A site built mostly from loops poses an awkward chemical problem: prolines, aromatic rings, charged side chains and exposed backbone lie close together, and a partner must suit them all at once. Here such a site, on a cupin type-2 domain-containing protein from leotiomyceta, was paired with a helical minibinder of 94 residues. All structures and outcomes were computed rather than measured.

Target sequence: MAPKTPESPLIVDLKSSTTHPPESFPEQSRGNATWHTLVSAPGTVTDSLSSGVATCPPNGSLALHRHKQAEIYYVLSGSGQVEINGVRHAVSKDQLVWIPGDAEHGVFCDGGETMTWLYVFPEGKFSDIVYRFKHEVLGEPEIRAKL

Starting binder sequence: SKENEKMREDIIVLAKELINFVSKKISLLKNGHYVSEREVRESKQLYKKYKKFFEENSHKYDAKEIEELLDIIEEKLEELEELYEKQMEEIAKQ

The predicted pose of the binder on its target:
């Protein structure tokens, strides 16, 4: 019985990946952060991790949300704030943020500077990350959303 | 009621936002730029969510404008999907 061939490594050049327009959410209320997927099934061969680079523009945001999976941010450039479970943390280049699973979090670039960060999920397929945004009920308050 | 009128206004804004998003992605595809499977899928899911919510509540106010916006979204999503499938066929040839 032949041994299983190990997965080939992947080296991704960010400059090459960012020649395409970034991804975004169709819901404007989720903020205006955008991203480029770098490693994710099905586009790349990965069984346990997905990753990409996100950008929050000046005075932009990624609205408060949660997902089952824990997440790492590593700030590549600029500065902003990451809110985690109701507490705002100022972050800047070369800081790593660990976000516990199911913790409510968001990104806010209120200082007028672009922030870019690497994100990493413990899921090989990015589309398996189910985002649940705090404000995603139609209208206000929470009772209206259940309609 | 005022709550029902607010709901109607919110849906109109959201529907117009979805039209703008899908139209932008159609333009990207027509100009040879990449659009992800996730973006197409999430646009379709959002349309279904809006349509379901509208149909469940359509008796509460004048729904004419919302029905027109949903028809526009549906037409644009059909175009988006066709263009996306062509993108995938071209990528597969490479």
């Amino acid at each position: 019985m032949a041994p299983k061939t190990p997965e080939s490594p992947l080296i991704v050049d960010l400059k090459s990946s960012t020649t395409h327009p970034p991804e975004s959410f169709p819901e404007q209320s989720r903020g205006n952060a955008t991203w480029h997927t770098l490693v994710s099934a099905p586009g790349t061969v990965t069984d346990s991790l997905s990753s990409g680079v996100a950008t929050c523009p000046p005075n932009g945001s990624l609205a408060l949300h949660r997902h089952k999976q824990a997440e790492i941010y590593y700030v590549l450039s600029g500065s902003g704030q990451v809110e985690i479970n109701g507490v705002r943390h100022a972050v800047s280049k070369d800081q790593l943020v660990w976000i516990p699973g199911d913790a409510e979090h968001g990104v806010f670039c209120d200082g007028g500077e672009t922030m870019t960060w690497l994100y990493v999920f413990p899921e090989g397929k990015f589309s398996d990350i189910v985002y649940r945004f705090k404000h995603e009920v139609l209208g206000e308050p929470e009772i209206r959303a259940k309609l | 009621s005022k709550e029902n009128e607010k709901m109607r206004e919110d849906i109109i804004v959201l529907a117009k936002e979805l039209i703008n998003f899908v139209s932008k992605k159609i333009s990207l595809l027509k100009n040879g730029h990449y659009v992800s499977e996730r973006e197409v899928r999430e646009s379709k899911q959002l349309y279904k969510k809006y349509k379901k919510f509208f149909e469940e509540n359509s008796h509460k106010y004048d729904a004419k404008e919302i029905e027109e916006l949903l028809d526009i979204i549906e037409e644009k999503l059909e175009e988006l999907e066709e263009l996306y499938e062509k993108q995938m066929e071209e990528i597969a040839k490479q």

Each candidate was made from the incumbent, the best design so far, and compared with it.

## Candidate 1: positions 3 and 57

With aspartate in place of Glu3 and leucine in place of Asn57, the binder was predicted to bind far more loosely. Neither original residue, in the first and second helices respectively, had touched the target steadily, yet the candidate could not be placed reliably. The contacts did not explain the loss.

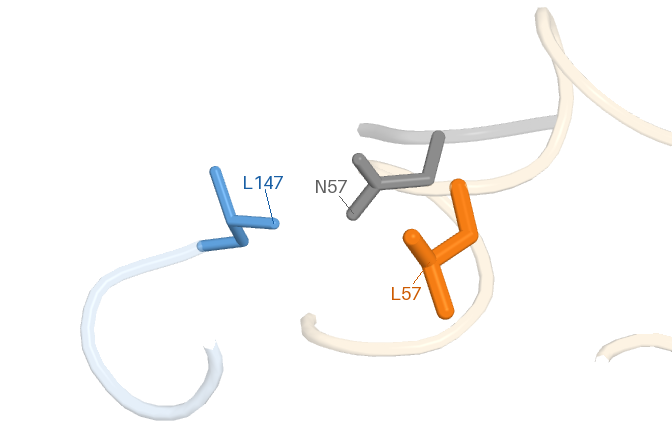
Leucine (orange) in place of Asn57 (gray), overlaid on the incumbent's pose, with target Leu147 in blue. These views use one predicted model apiece and draw its polar contacts as dashes; a bond that most other predictions lack is treated as absent in the text.

## Candidate 2: position 21

For glutamate in place of Phe21, the computed verdict was a severely impaired binder. This ring in the first helix had rested on target Ser24, Phe25 and Pro26, and without it no dependable binding arrangement emerged. A carboxylate, costly to strip of water, probably suited that largely nonpolar surface poorly.

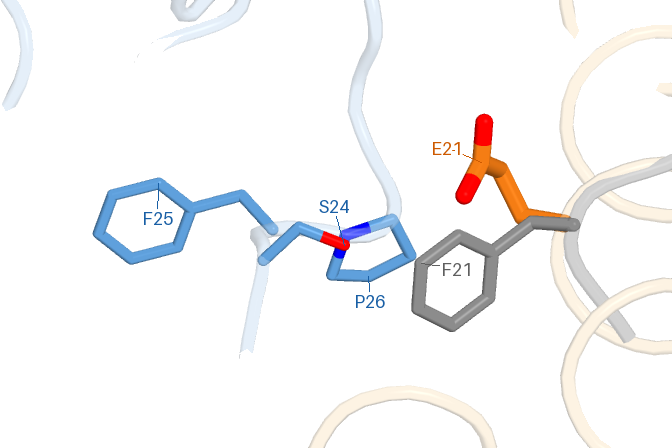
Glutamate in place of Phe21, overlaid on the incumbent's pose, with target Ser24, Phe25 and Pro26.

## Candidate 3: positions 10 and 46

The binder bearing glutamate in place of Asp10 and glutamine in place of Leu46 was predicted to stick worse than the incumbent. Position 10 in the first helix, previously without a steady partner, reached target Ile143. In the second helix, Leu46 had lain against target Pro26 and Glu27; glutamine hydrogen-bonded to Glu27 but left the proline. Binder Glu42 also gained a salt bridge to target Arg30. Lost nonpolar packing may have outweighed these gains, although neither edit was isolated.

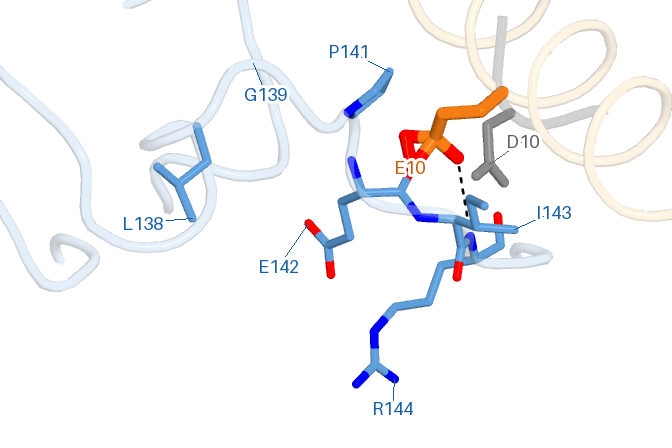
Glutamate in place of Asp10, with target Leu138, Gly139 and Pro141 through Arg144.

## Candidate 4: positions 18 and 38

With valine in place of Leu18 and methionine in place of Arg38, modelled binding worsened sharply. Leu18, in the first helix, had only grazed target Pro26. Arg38, in the second, had formed a salt bridge with target Glu23 and leaned on Trp35 and Phe126. The candidate had no trustworthy pose, and either edit could have been responsible.

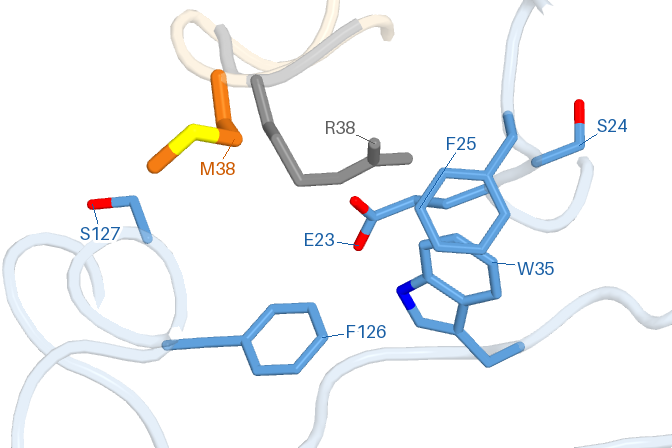
Methionine in place of Arg38, overlaid on the incumbent's pose, with target residues including Glu23, Trp35 and Phe126.

## Candidate 5: positions 6 and 57

Put simply, leucine in place of Lys6 and tyrosine in place of Asn57 made the predicted binding far weaker. Neither helical position had held a steady target contact, and the new complex was too uncertain to reveal a cause.

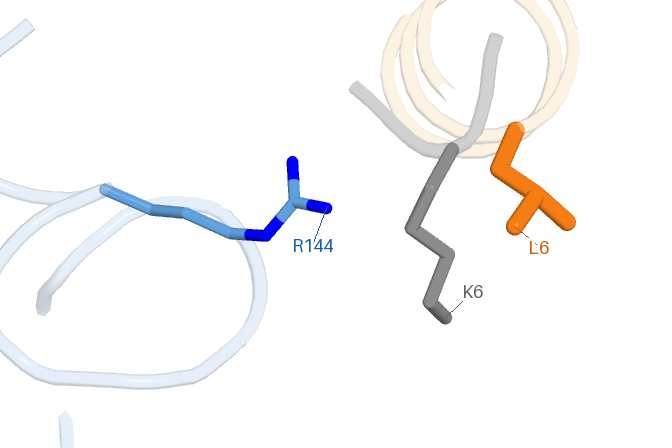
Leucine in place of Lys6, overlaid on the incumbent's pose, with target Arg144.

## Candidate 6: positions 56 and 57

Phenylalanine in place of Glu56 and tyrosine in place of Asn57 were expected to render the binder much less potent at binding. These neighbours in the second helix had lacked lasting target contacts, so the loss of a reliable pose went unexplained. All three candidates that replaced Asn57 fared badly, but each carried a second edit.

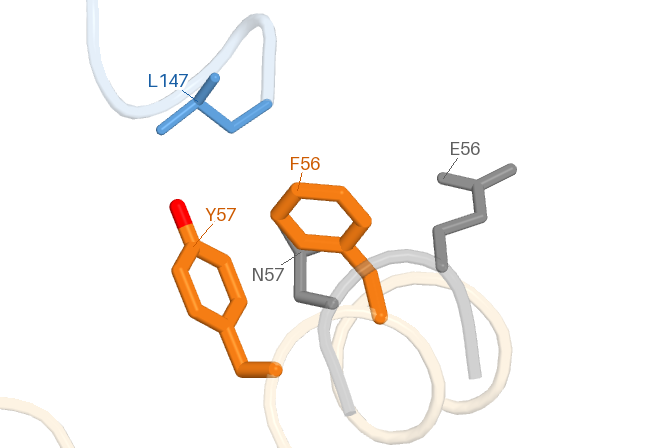
Phenylalanine in place of Glu56 and tyrosine in place of Asn57, overlaid on the incumbent's pose, with target Leu147.

## Candidate 7: position 38

Once phenylalanine stood in place of Arg38, the binder was predicted to bind far more tightly. The salt bridge to target Glu23 disappeared, but the ring kept contact with Trp35 and Phe126 and added Phe25, Ser127 and Tyr131. Next door, binder Glu37 gained packing against target Pro42, a salt bridge to Lys125 and a hydrogen bond to Ser127. A phenyl ring probably matched the size and character of this aromatic cluster better than a flexible, charged chain. This candidate replaced the starting design as the incumbent.

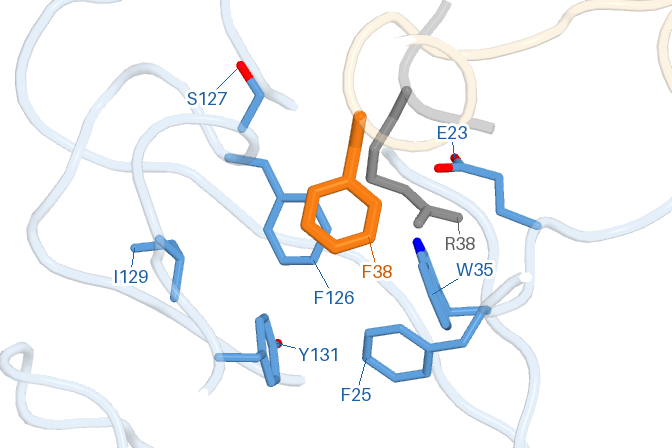
Phenylalanine in place of Arg38, with target residues including Phe25, Trp35, Phe126 and Tyr131.

## Candidate 8: position 25

For tyrosine in place of Lys25, the computed verdict was a greatly impaired binder. The lysine, in the first helix, had merely brushed target Pro22 and Glu23. A rigid ring may have crowded that loop, but no credible pose remained to support the idea.

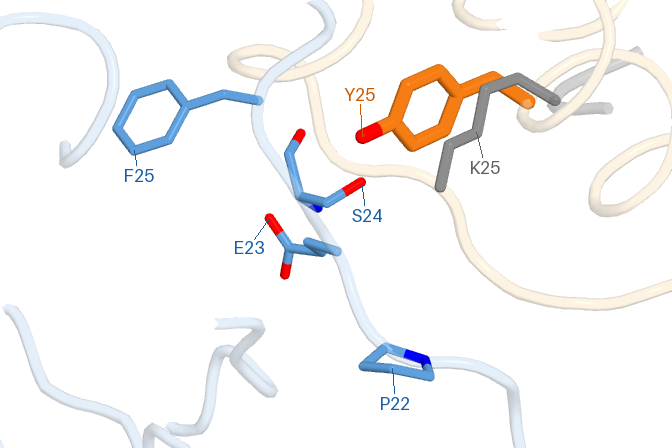
Tyrosine in place of Lys25, overlaid on the incumbent's pose, with target Pro22 through Phe25.

## Candidate 9: positions 37 and 39

The binder bearing lysines in place of Glu37 and Glu39 was predicted to stick far worse than the incumbent. Early in the second helix, Glu37 had engaged target Pro42, Lys125 and Ser127, while Glu39 had hydrogen-bonded to the backbone of target Ser24 despite the nearby negative charge of Glu23. The candidate could not be placed with confidence. Repulsion from target Lys125 was a plausible cause, though the two charge reversals were not separated.

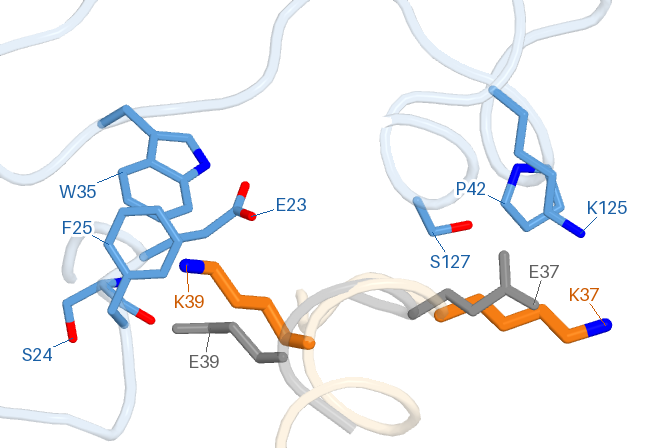
Lysines in place of Glu37 and Glu39, overlaid on the incumbent's pose, with target residues including Glu23, Ser24, Lys125 and Ser127.

## Candidate 10: positions 14 and 21

With valine in place of Leu14 and glutamine in place of Phe21, modelled binding worsened greatly, leaving no dependable pose. In the first helix, Leu14 had scarcely reached target Lys146, whereas Phe21 had covered target Ser24 through Pro26. Loss of the ring seemed the likelier cause, given candidate 2, but valine may have contributed.

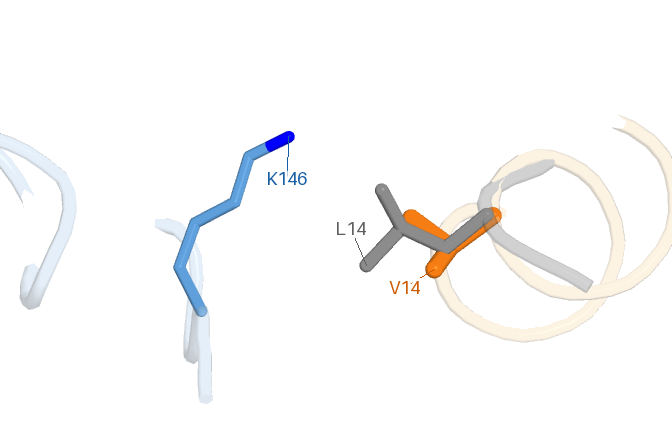
Valine in place of Leu14, overlaid on the incumbent's pose, with target Lys146.

## Candidate 11: position 21

In plain terms, glutamate in place of Phe21, now alongside Phe38, made the binder stick far less tightly in the prediction. Packing against target Ser24, Phe25 and Pro26 again gave way to an uncertain complex. The ring at binder position 38 apparently could not compensate.

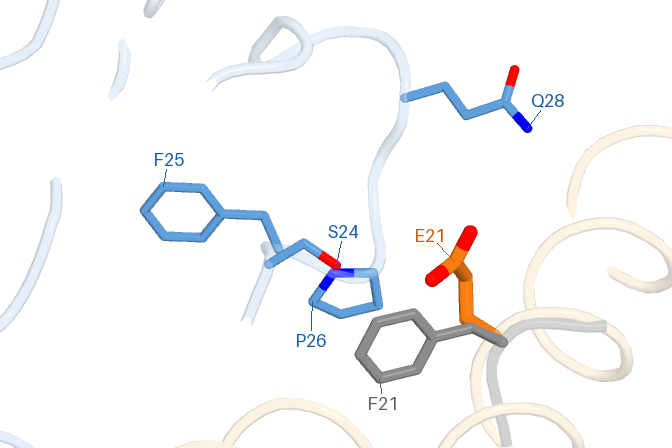
Glutamate in place of Phe21, overlaid on the incumbent's pose, with target Ser24, Phe25, Pro26 and Gln28.

## Candidate 12: positions 28 and 41

Tryptophan in place of Leu28 and valine in place of Arg41 were expected to render the binder more potent at binding. Tryptophan, in the first helix, lay against target Pro21 as leucine had. Arg41, in the second, had hydrogen-bonded to target Ser127 and paired with Asp128, but sat near the positive Lys125; valine only skimmed Ser127. The pose shifted, bringing binder Asp10 and Leu14 against target Val137, and Leu14 against target Glu27, while binder Glu42 lost its unfavourable proximity to that glutamate. Broader proline packing or reduced repulsion could have accounted for the gain. Both edits were carried forward.

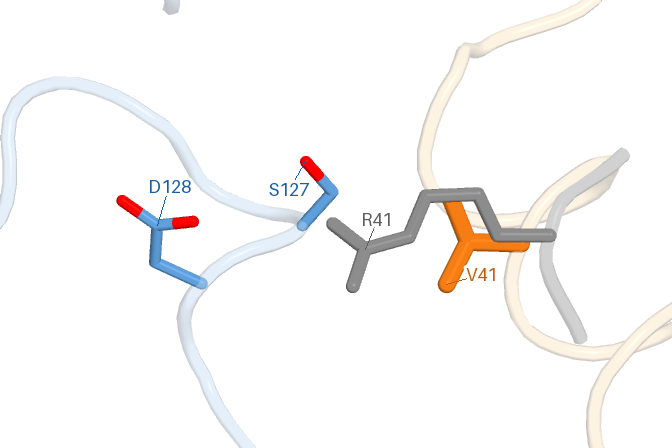
Valine in place of Arg41, with target Ser127 and Asp128.

## Candidate 13: positions 21 and 38

Once tyrosine stood in place of Phe21 and tryptophan in place of Phe38, the binder was predicted to bind far more loosely. The phenylalanines had occupied the target's Ser24 to Pro26 loop and its aromatic cluster, respectively, and enlarging both left no reliable pose. One or both replacements may have been too bulky.

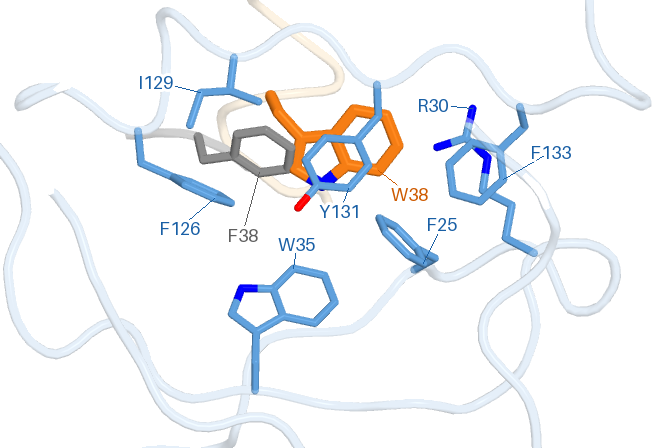
Tryptophan in place of Phe38, with target residues including Phe25, Trp35, Phe126 and Tyr131.

## Candidate 14: position 46

For lysine in place of Leu46, the computed verdict was a badly impaired binder. Lysine formed a salt bridge with target Glu27 but lost Pro26 and approached the positive Arg30. As the pose moved, binder Asp10 exchanged target Val137 for Ile143, and binder Leu14 lost target Glu27 and Val137. As in candidate 3, a new polar bond seemed a poor trade for packing against the proline.

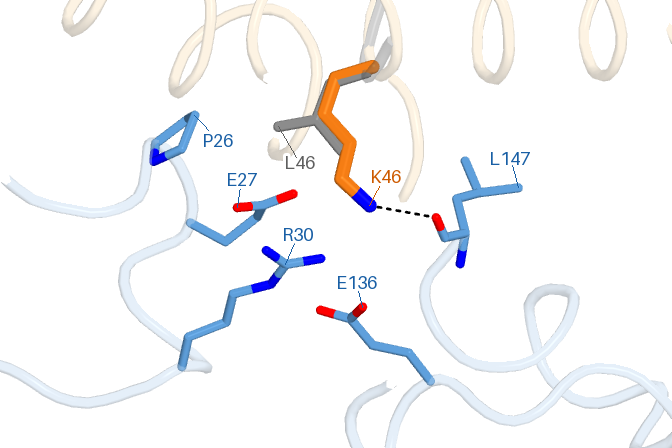
Lysine in place of Leu46, with target residues including Pro26, Glu27 and Arg30.

## Candidate 15: positions 3 and 21

The binder bearing lysine in place of Glu3 and tyrosine in place of Phe21 was predicted to stick about as well as the incumbent, which was retained. Position 3 lost a faint contact with target Arg144. Tyrosine preserved the ring's packing against target Ser24 through Pro26 and added a hydrogen bond to the Ser24 backbone. This tolerance pointed to tryptophan as the likelier problem in candidate 13, without proving it.

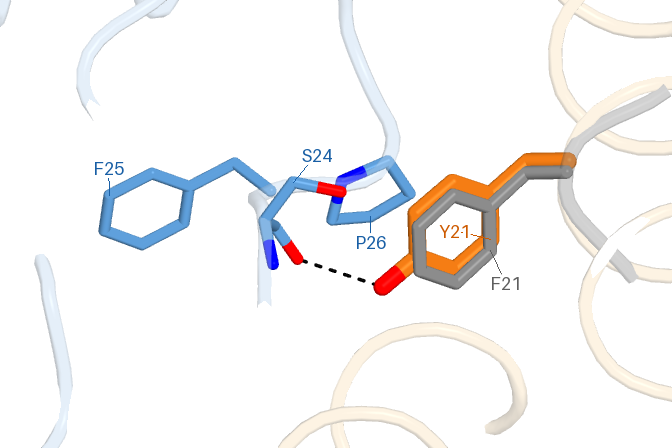
Tyrosine in place of Phe21, with target Ser24, Phe25 and Pro26.

## Candidate 16: positions 28 and 42

With tyrosines in place of Trp28 and Glu42, modelled binding improved. Position 28 still rested on target Pro21. In the second helix, Glu42 had touched target Pro26 and paired with Arg30; tyrosine gave up that salt bridge, spread across Phe25, Pro26 and Glu27, and hydrogen-bonded to Glu27. Binder Leu18 settled against target Pro26, and binder Lys25 hydrogen-bonded to the backbone of target Pro22. Against this, binder Leu14 and Tyr50 lost contacts with target Glu27, and binder Lys49 neared the like charge of target Arg30. Wider loop coverage plausibly helped, although neither edit was tested alone. Both were kept.

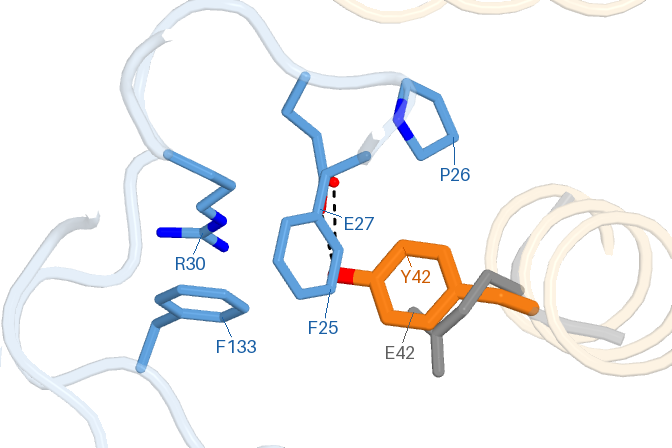
Tyrosine in place of Glu42, with target Phe25, Pro26, Glu27, Arg30 and Phe133.

## The resulting interface

Candidate 16 was the best design overall, with a confidently modelled interface and far better predicted binding than the start. It differed from that design by Tyr28, Phe38, Val41 and Tyr42.

Final binder sequence: SKENEKMREDIIVLAKELINFVSKKISYLKNGHYVSEFEVVYSKQLYKKYKKFFEENSHKYDAKEIEELLDIIEEKLEELEELYEKQMEEIAKQ

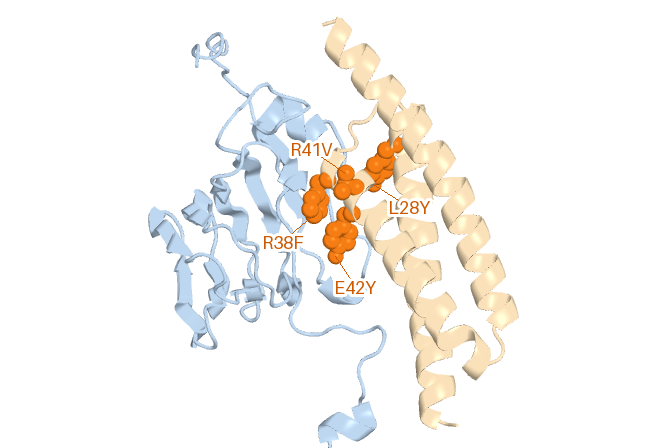
The whole final complex, with the target pale blue, the binder pale orange and side chains differing from the start as orange spheres.

The predictions favoured a binder that covered the target's rings with nonpolar surface of suitable size. The clearest preferences were phenylalanine at binder position 38, among target Phe25, Trp35, Phe126 and Tyr131; phenylalanine or tyrosine at 21, over target Ser24 through Pro26; and leucine at 46, against target Pro26. Tyrosines at binder positions 28 and 42, valine at 41, and the hydrogen-bonding glutamates at 37 and 39 had support only from paired edits.

The predictions disfavoured glutamate at binder position 21, lysine at 46 and tyrosine at 25. Less certainly, they argued against glutamine at 21 or 46, methionine or tryptophan at 38, charge reversal at 37 and 39, and replacement of Asn57. Where a side chain could either pack closely against the target's prolines and aromatic rings or form a salt bridge, they generally favoured the packing.